Q: The target is methyltransferase-like protein 27 from Limulus polyphemus, possibly just one domain of it: MPQTQFKELPQVQINEVAKDPLNEVIKNASIQERPCEETMDYYKNWASDYDKDTSDAQYKGPQITAEALEKLRLPKTARILDVAAGTGLVGEELRKKGFTNVDGLDGSQALLEIAQKKNVYRRYITALIGDDRKAPLDDNEYDAVVLSGAFSPGHLYTDCLPELIRIVKPGGYICWSMRDFSCYSERFREDKFNEGVEELCRVGLWKKVHEPYTFQNFLVGKEGKVYSMLVTK

The starting nanobody, numbered sequentially along its chain, is: QVQLVESGGGLVQPGRSLRLSCAASGYGFFVSARAWYRQAPGKQRELVASISKRKSTKYADSVKGRFTISRDNGKNTVYLQMNSLKPEDTAVYYCNVRSLGYWGQGTQVTVSS

Here is the predicted structure of the unmutated complex.
């Protein structure tokens, strides 16, 4: 694994026992419990180095998420929303696969400004998403939604899932990749992510296209899972 | 199939209290925000209160301080405690699963001398 010096983060003690300093910045972004405003400030301060740091950590989430979407055989003109789009890494992977009608949504304007320079989305939407917040999007607006690395401490939780279902058409898809942070975050463990996914299946709002499957190296040495859900509302 | 059933409405005098309940039969929606709306005669339906999965609450200005929304996720039931009722609170009250568009049939609340 390449040796990469992290930028000094405010008030963060880079762990004395860490074997991979780059991994500590990614852990801090992914594991730290923060209020939403602090999470946005964290990404604002990190925005200019985000792509390099995630590339150095061999972040595979965007590639794997785009591959999962491609397997669903949607037309390349299907209207897709990348939620928690960040600097547009998923958008880049979708562009490589020929998808031409992709919008990006993220709570961080700073990350979306980086994504705008890549010119991978048709619309760039600065918004937060959750079941108490109605995103500035219509019912049934999209053929699919994708998310990479969005379900993590301080980011998104199961309370956004009904909103994702609202904005996707009946017969459309929601695909994502994630790590299970329940061993590292009480808030994530208490969210009961898998139980929430299953509740929405049980009530008929979506169903699994496949059983969630694992892949290696969501980040270097970290296992991830891929979900693909058909909206059956 | 999930049905939402409101109860607890009725006729009361101004200044009194009522507690509305909304139970979901069948499967629950513990991940979703739940809400109470009301519709007075001749008016559009308006949001009264909402409560998220994590029990974060929001209220219309007209009821803030008088009404309290709560939820019991284990029973898949949402409550609206309505104190200091006024004639202008007279309406049909509906419970709702936000974002997903499930509605109950409504329960009448009438506040009159």
């Amino acid at each position: 694994m390449p040796q990469t010096q992290f930028k000094e983060l405010p008030q963060v003690q880079i762990n004395e026992v860490a074997k991979d300093p780059l991994n500590e910045v990614i852990k801090n972004a992914s594991i730290q419990e923060r209020p939403c405003e602090e999470t946005m400030d964290y990404y604002k301060n990190w925005a200019s180095d985000y792509d390099k740091d995630t590339s150095d950590a061999q972040y595979k989430g965007p590639q794997i998420t785009a591959e999962a979407l491609e397997k669903l055989r949607l037309p390349k003109t299907a209207r897709i929303l990348d939620v928690a789009a960040g600097t547009g890494l998923v958008g880049e992977e979708l562009r490589k696969k020929g998808f031409t009608n992709v919008d990006g949504l993220d709570g961080s304007q700073a990350l979306l400004e980086i994504a705008q320079k890549k010119n991978v989305y048709r619309r760039y939407i600065t918004a937060l998403i959750g079941d108490d917040r109605k995103a500035p999007l219509d019912d049934n607006e999209y053929d699919a939604v994708v998310l990479s690395g969005a379900f993590s401490p301080g980011h998104l939780y199961t309370d956004c899932l009904p909103e994702l279902i609202r904005i996707v058409k009946p017969g459309g898809y929601i695909c994502w990749s994630m790590r299970d942070f329940s061993c590292y975050s009480e808030r994530f463990r208490e969210d009961k992510f898998n139980e929430g996914v299953e509740e929405l299946c049980r009530v008929g709002l979506w169903k699994k296209v496949h059983e969630p499957y694992t892949f290696q190296n969501f980040l270097v040495g970290k296992e991830g899972k891929v979900y693909s859900m058909l909206v059956t509302k | 199939q999930v049905q939402l059933v409101e109860s607890g409405g009725g006729l009361v005098q101004p200044g009194r209290s009522l507690r509305l309940s909304c139970a979901a039969s069948g499967y629950g929606f513990f991940v979703s925000a739940r809400a109470w709306y009301r519709q007075a005669p001749g008016k559009q339906r308006e949001l009264v209160a909402s409560i998220s999965k994590r029990k974060s609450t929001k209220y219309a200005d007209s009821v803030k301080g008088r009404f309290t929304i709560s939820r019991d996720n284990g029973k898949n039931t949402v409550y609206l405690q309505m104190n200091s009722l006024k004639p202008e609170d007279t309406a049909v009250y509906y419970c709702n699963v936000r974002s997903l568009g499930y509605w109950g049939q409504g329960t009448q609340v009438t506040v009159s001398s």

A: All structures and binding effects here are computational judgments about modelled interfaces, not measurements.

Q: Is the F30R, V31I mutant predicted to improve on the starting nanobody?

A: Yes, and it becomes the reference. In CDR1, F30 lies against target E195, G196 and E199, whereas R30 forms a salt bridge with E199. I31 keeps valine's contacts with target P162, G196 and L200 and adds T158 and L161. Binder K53 and R54 also gain contacts with target D159. A positive charge plausibly suits this acidic helix, and a larger aliphatic group the neighboring hydrophobic patch, though neither mutation is tested alone.

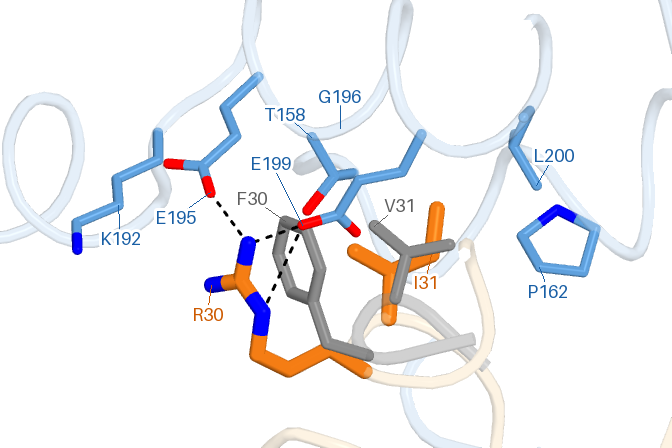
F30R and V31I near target T158, P162, E199 and L200, with old side chains gray, new ones orange and target residues blue. Only one of the repeated predictions is pictured each time, with dashes for its possible hydrogen bonds; the text counts only contacts that most of the models share.

Q: With S56T, S99G and Y102R, is binding expected to be worse than the reference's?

A: Yes, much worse, with no reliable binding pose. In the reference, CDR3's S99 hydrogen-bonds to target E163 and touches P162 and R166, while S56 only grazes target D131, and Y102 target V203 and L205. Glycine removes a hydroxyl and arginine brings charge toward hydrophobic residues, either of which could hurt.

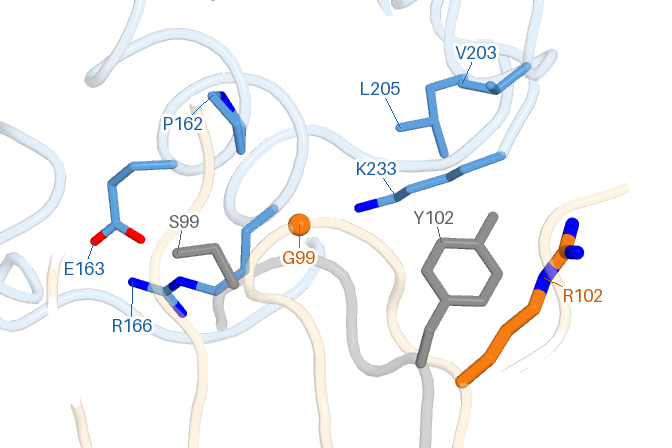
S99G and Y102R beside target P162, E163, R166, V203 and L205.

Q: Where does the S52Y, R54H, Y102F mutant land in the predictions?

A: Far below the reference, without a dependable pose. In CDR2, S52 hydrogen-bonds to target D131, and R54 pairs with target D159 despite lying near the target's positive R187. Tyrosine may crowd D131, and mostly neutral histidine would weaken the ion pair. Y102F removes only a hydroxyl at a marginal contact.

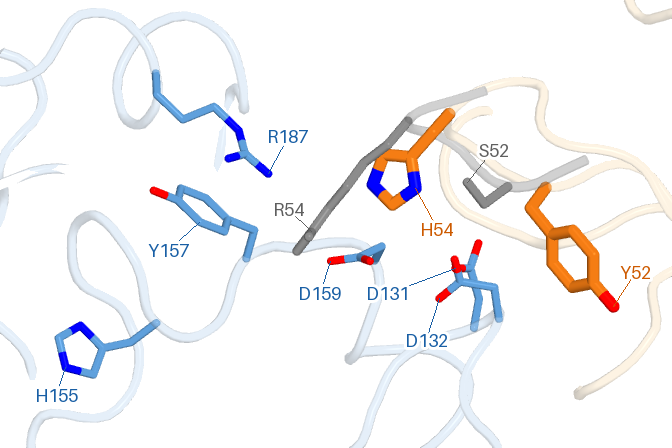
R54H and S52Y near target D131, D159 and R187.

Q: Do G28Y, S52T and K58L bring a predicted improvement?

A: No, a large step backward, and the nanobody cannot be placed with confidence. Binder G28 skims target E199, L200 and V203, where a ring may not fit. Leucine cannot reproduce K58's hydrogen bond to the backbone of target D132. Threonine retains a hydroxyl like the one S52 offers target D131, so it is the least obvious suspect.

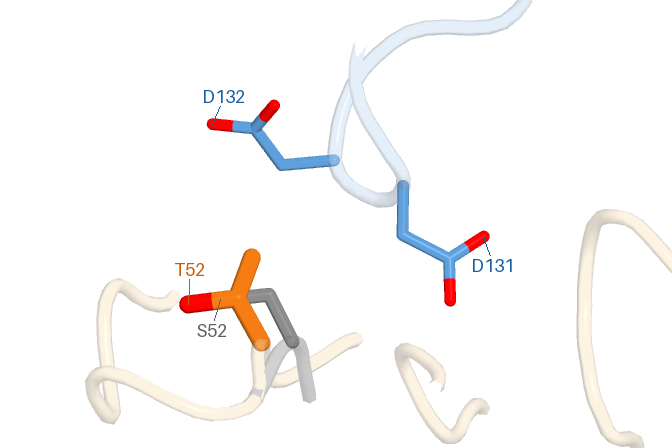
S52T beside target D131 and D132.

Q: Is the R54K, R98A mutant a worse binder in the model?

A: Yes, far worse, with its position on the target uncertain. Binder R54 and R98 form salt bridges with target D159 and D132, respectively. Alanine cannot supply the latter, and lysine keeps the charge at 54 but has less reach. This reference may depend on those pairings.

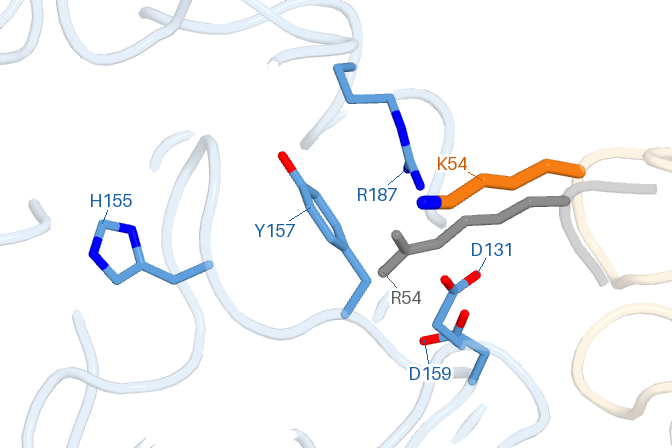
R54K near target D131, D159 and R187.

Q: Where is R54Y with K58T and L100F predicted to land?

A: Far below the reference, with no convincing pose. Tyrosine removes the charge facing target D159, and threonine is probably too short to reach the backbone of target D132. In CDR3, L100 rests on target P162 and L205, where a rigid ring may fit less well.

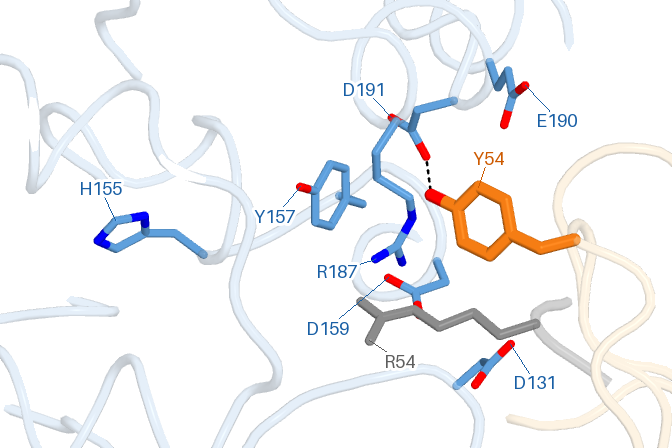
R54Y near target D131, D159, R187 and D191.

Q: Is the G28A, R98K, L100V mutant expected to be an improvement?

A: No, it is a large setback, and no trustworthy pose emerges. The mutations are conservative: an added methyl near target E199, a different cation for target D132, and a shorter hydrophobe for target P162 and L205. The old contacts do not explain so large a drop.

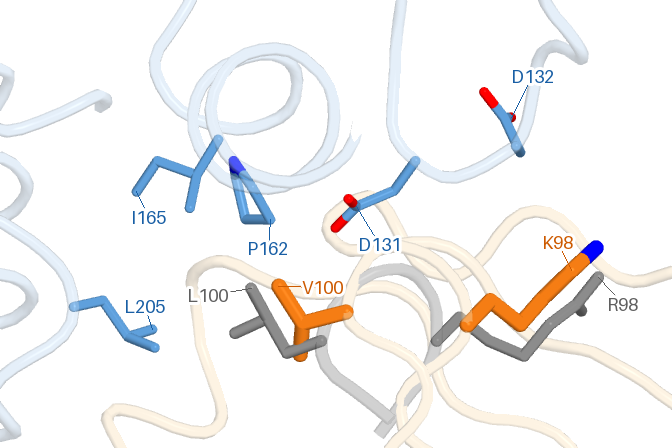
L100V and R98K near target D132, P162, I165 and L205.

Q: Do A33L, L100M and Y102F make a worse predicted binder?

A: Yes, much worse, leaving the pose unresolved. Binder A33 sits against target D132, so leucine could press a bulky nonpolar group onto a carboxylate. The CDR3 mutations keep hydrophobic character near target L205 but change its shape, and their share is unclear.

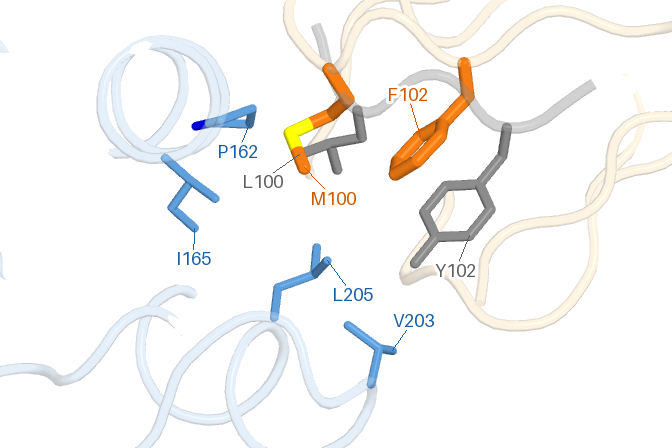
L100M and Y102F near target P162, V203 and L205.

Q: Where does the model put the G28M, S52G, R54N mutant?

A: Far below the reference, with no credible placement. Glycine lacks S52's hydroxyl for target D131, asparagine lacks R54's charge for target D159, and methionine adds bulk near target E199. Losing two polar links together is a plausible cause.

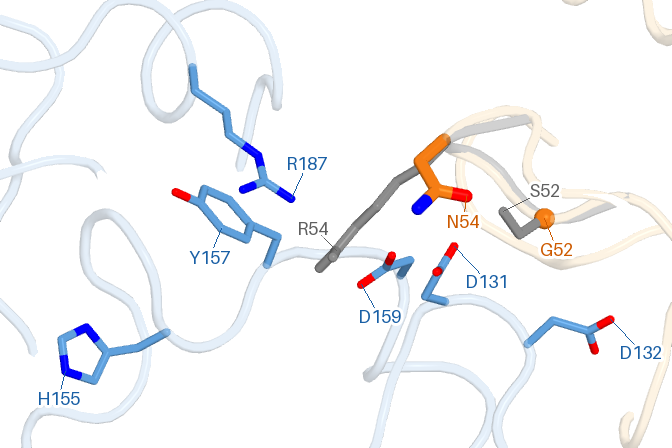
R54N and S52G near target D131, D159 and R187, with the mutant laid onto the reference's pose.

Q: Is the S52T, K53S, S99R mutant a predicted improvement?

A: Yes, and it is the new reference. R99 replaces serine's hydrogen bond to target E163 with a salt bridge, still touches target P162, and reaches target K134 and the G130 backbone. Position 53 gives up lysine's links to target T158, D159 and D191, and serine instead hydrogen-bonds to target D131 through both backbone and side chain. T52 still touches D131, without its former hydrogen bond.

Elsewhere, binder R30 loses its salt bridge to target E199, binder S50 loses a hydrogen bond to target D132, and binder A33 moves from D132 to D131. The gain may come from this rearranged grip on the acidic loop. S52T also appears in a failed mutant, so its companions matter.

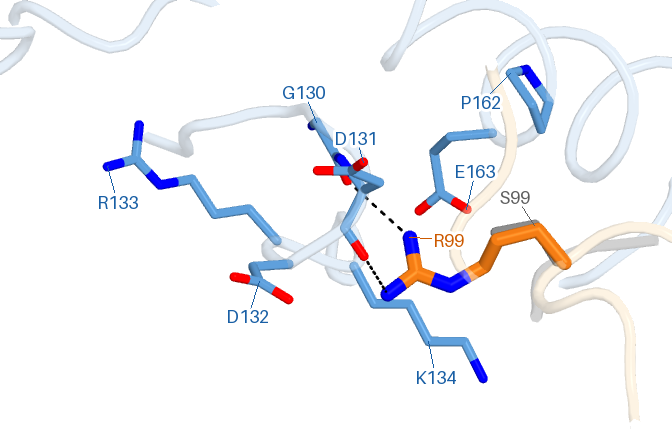
S99R near target G130, K134, P162 and E163.

Q: Is binding predicted to be worse after K58Q and Y102G?

A: Yes, far worse. Binder K58 now only brushes target D132, while Y102 lies against target L205, and neither replacement keeps a stable contact. Binder T52 and S53 also lose contacts with target D131. New links, including a salt bridge from binder R98 to target D132, do not compensate. The tyrosine ring may help seat the nanobody.

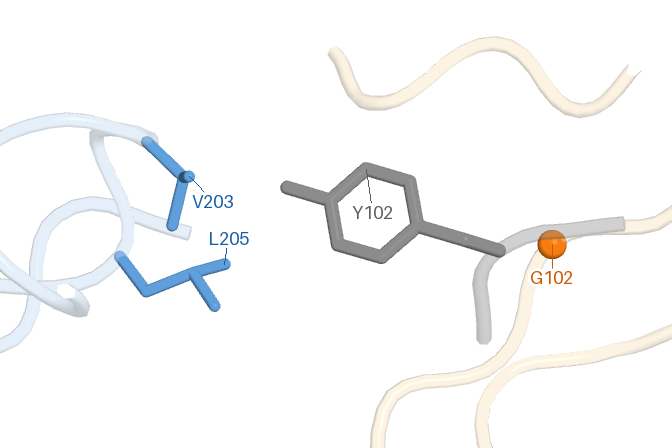
Y102G beside target V203 and L205.

Q: Where does the R30M, I31V mutant fall in the predictions?

A: Far below the reference. Binder R30 now hydrogen-bonds to the backbone of target D191 and K192. Methionine touches K192 and keeps the main-chain bond to target E199, but its side chain cannot donate hydrogen bonds. V31 gains target P162 but loses L161 and its own backbone bond to E199. Both polar anchoring and hydrophobic fit probably suffer.

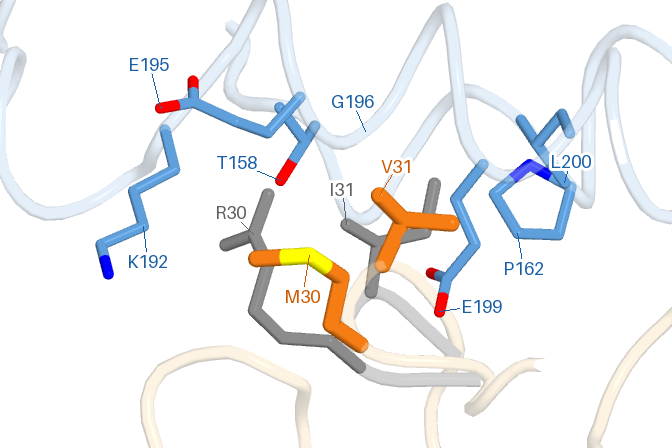
I31V and R30M near target T158, K192, E199 and L200.

Q: Are R30K and R99A expected to improve on the reference?

A: No, they are a large step backward, and the pose shifts. K30 trades arginine's hydrogen bonds for a salt bridge with target E195. A99 keeps only the contact with target P162, losing G130, K134 and E163. Binder I31 also loses target L161. Both arginines may be anchors, though their effects cannot be separated.

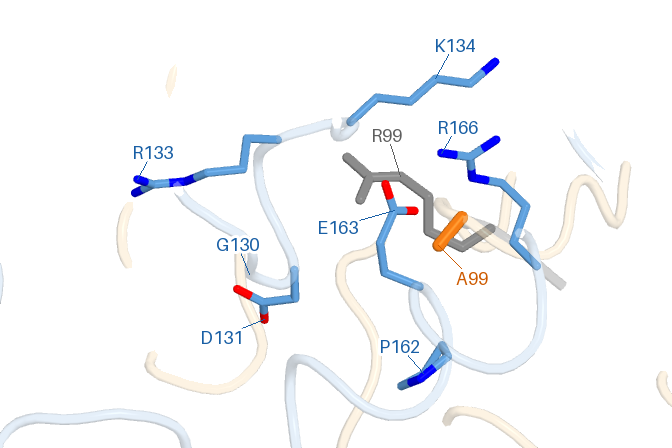
R99A near target G130, K134, P162 and E163.

Q: Is the Y27L, A33Y mutant computed to bind worse?

A: Yes, much worse. In CDR1, Y27 lies against target R202 and V203, whereas leucine only skims E199, L200 and V203. Y33 does not keep alanine's contact with target D131. Binder R30 also loses its hydrogen bonds and sits near the target's like-charged K192. Removing one ring and adding another may unsettle the loop.

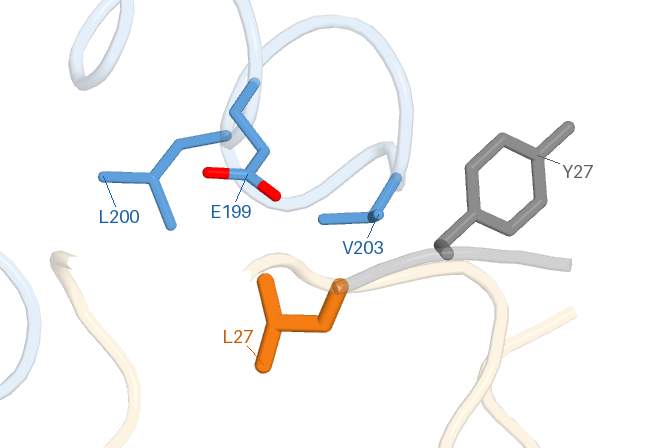
Y27L near target E199, L200 and V203, with the reference laid onto the new pose.

Q: Where is the S32A, S56R, R98M mutant predicted to land?

A: Above the reference, which it replaces. In CDR2, S56 has no lasting contact, but R56 forms salt bridges with target D131 and D132. Binder positions 32 and 98 only graze target P162, before and after, so R98 has no salt bridge to lose here. R56 is the likeliest contributor, although it is not isolated.

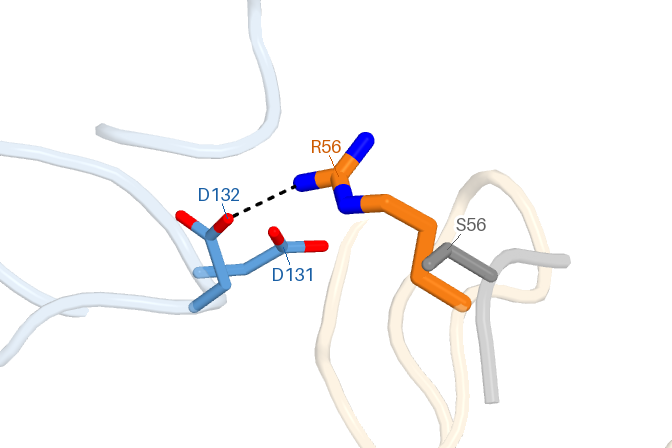
S56R beside target D131 and D132.

Q: Do G28T, R30K and A33G give a predicted improvement?

A: No, a step backward. K30 holds no stable contact, where arginine hydrogen-bonds to target D191, K192 and E199. T28 brushes E199 just as glycine does, G33 loses a faint contact with target D131, and binder V2 leaves target V203. As with the earlier R30K, charge alone seems a poor substitute for arginine's several hydrogen-bond donors.

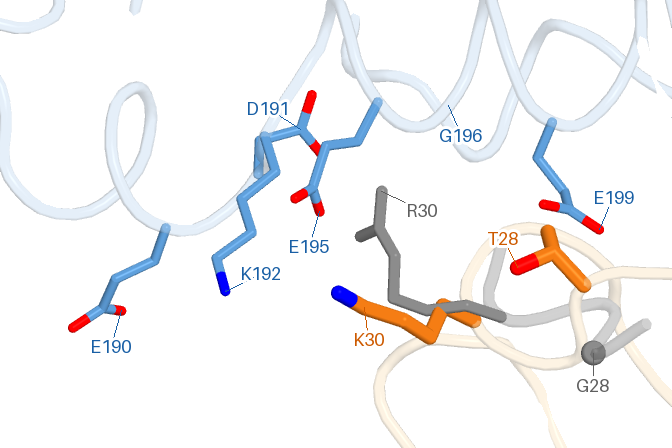
R30K and G28T near target D191, K192, E195 and E199.

Q: Which design is best overall?

A: The one carrying F30R, V31I, S32A, S52T, K53S, S56R, R98M and S99R. It is predicted to bind far better than the start, with a confidently modelled interface: QVQLVESGGGLVQPGRSLRLSCAASGYGFRIAARAWYRQAPGKQRELVASITSRKRTKYADSVKGRFTISRDNGKNTVYLQMNSLKPEDTAVYYCNVMRLGYWGQGTQVTVSS

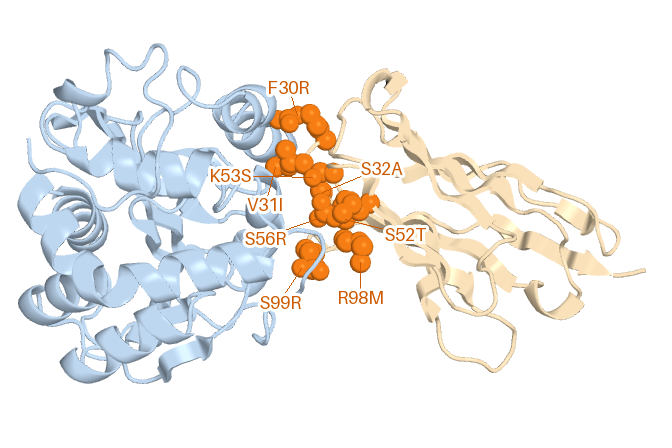
The final complex, with the target pale blue, the binder pale orange and side chains that differ from the start as orange spheres.

Q: What does this target want from a binder?

A: The predictions favor arginines and hydrogen-bond donors around a hydrophobic center. On the binder, that means R30 for the backbone of target D191 and K192, R56 for target D131 and D132, and R99 for target E163, with small polar T52 and S53 against D131. Aliphatic I31 covers target T158, L161, G196 and L200, and L100 covers target P162, I165 and L205. Aromatic Y27, F29 and Y102 line the target's R202, V203 and L205 edge, helped by framework V2.

The predictions disfavor lysine or methionine at binder position 30, glycine or alanine at 99, enlarging G28, and replacing A33, K58, L100 or Y102. Every replacement of binder R54 also fares badly, despite its closeness to target R187, but all are tested while it still pairs with target D159. Since mutations always come in groups, these preferences are inferences from combinations.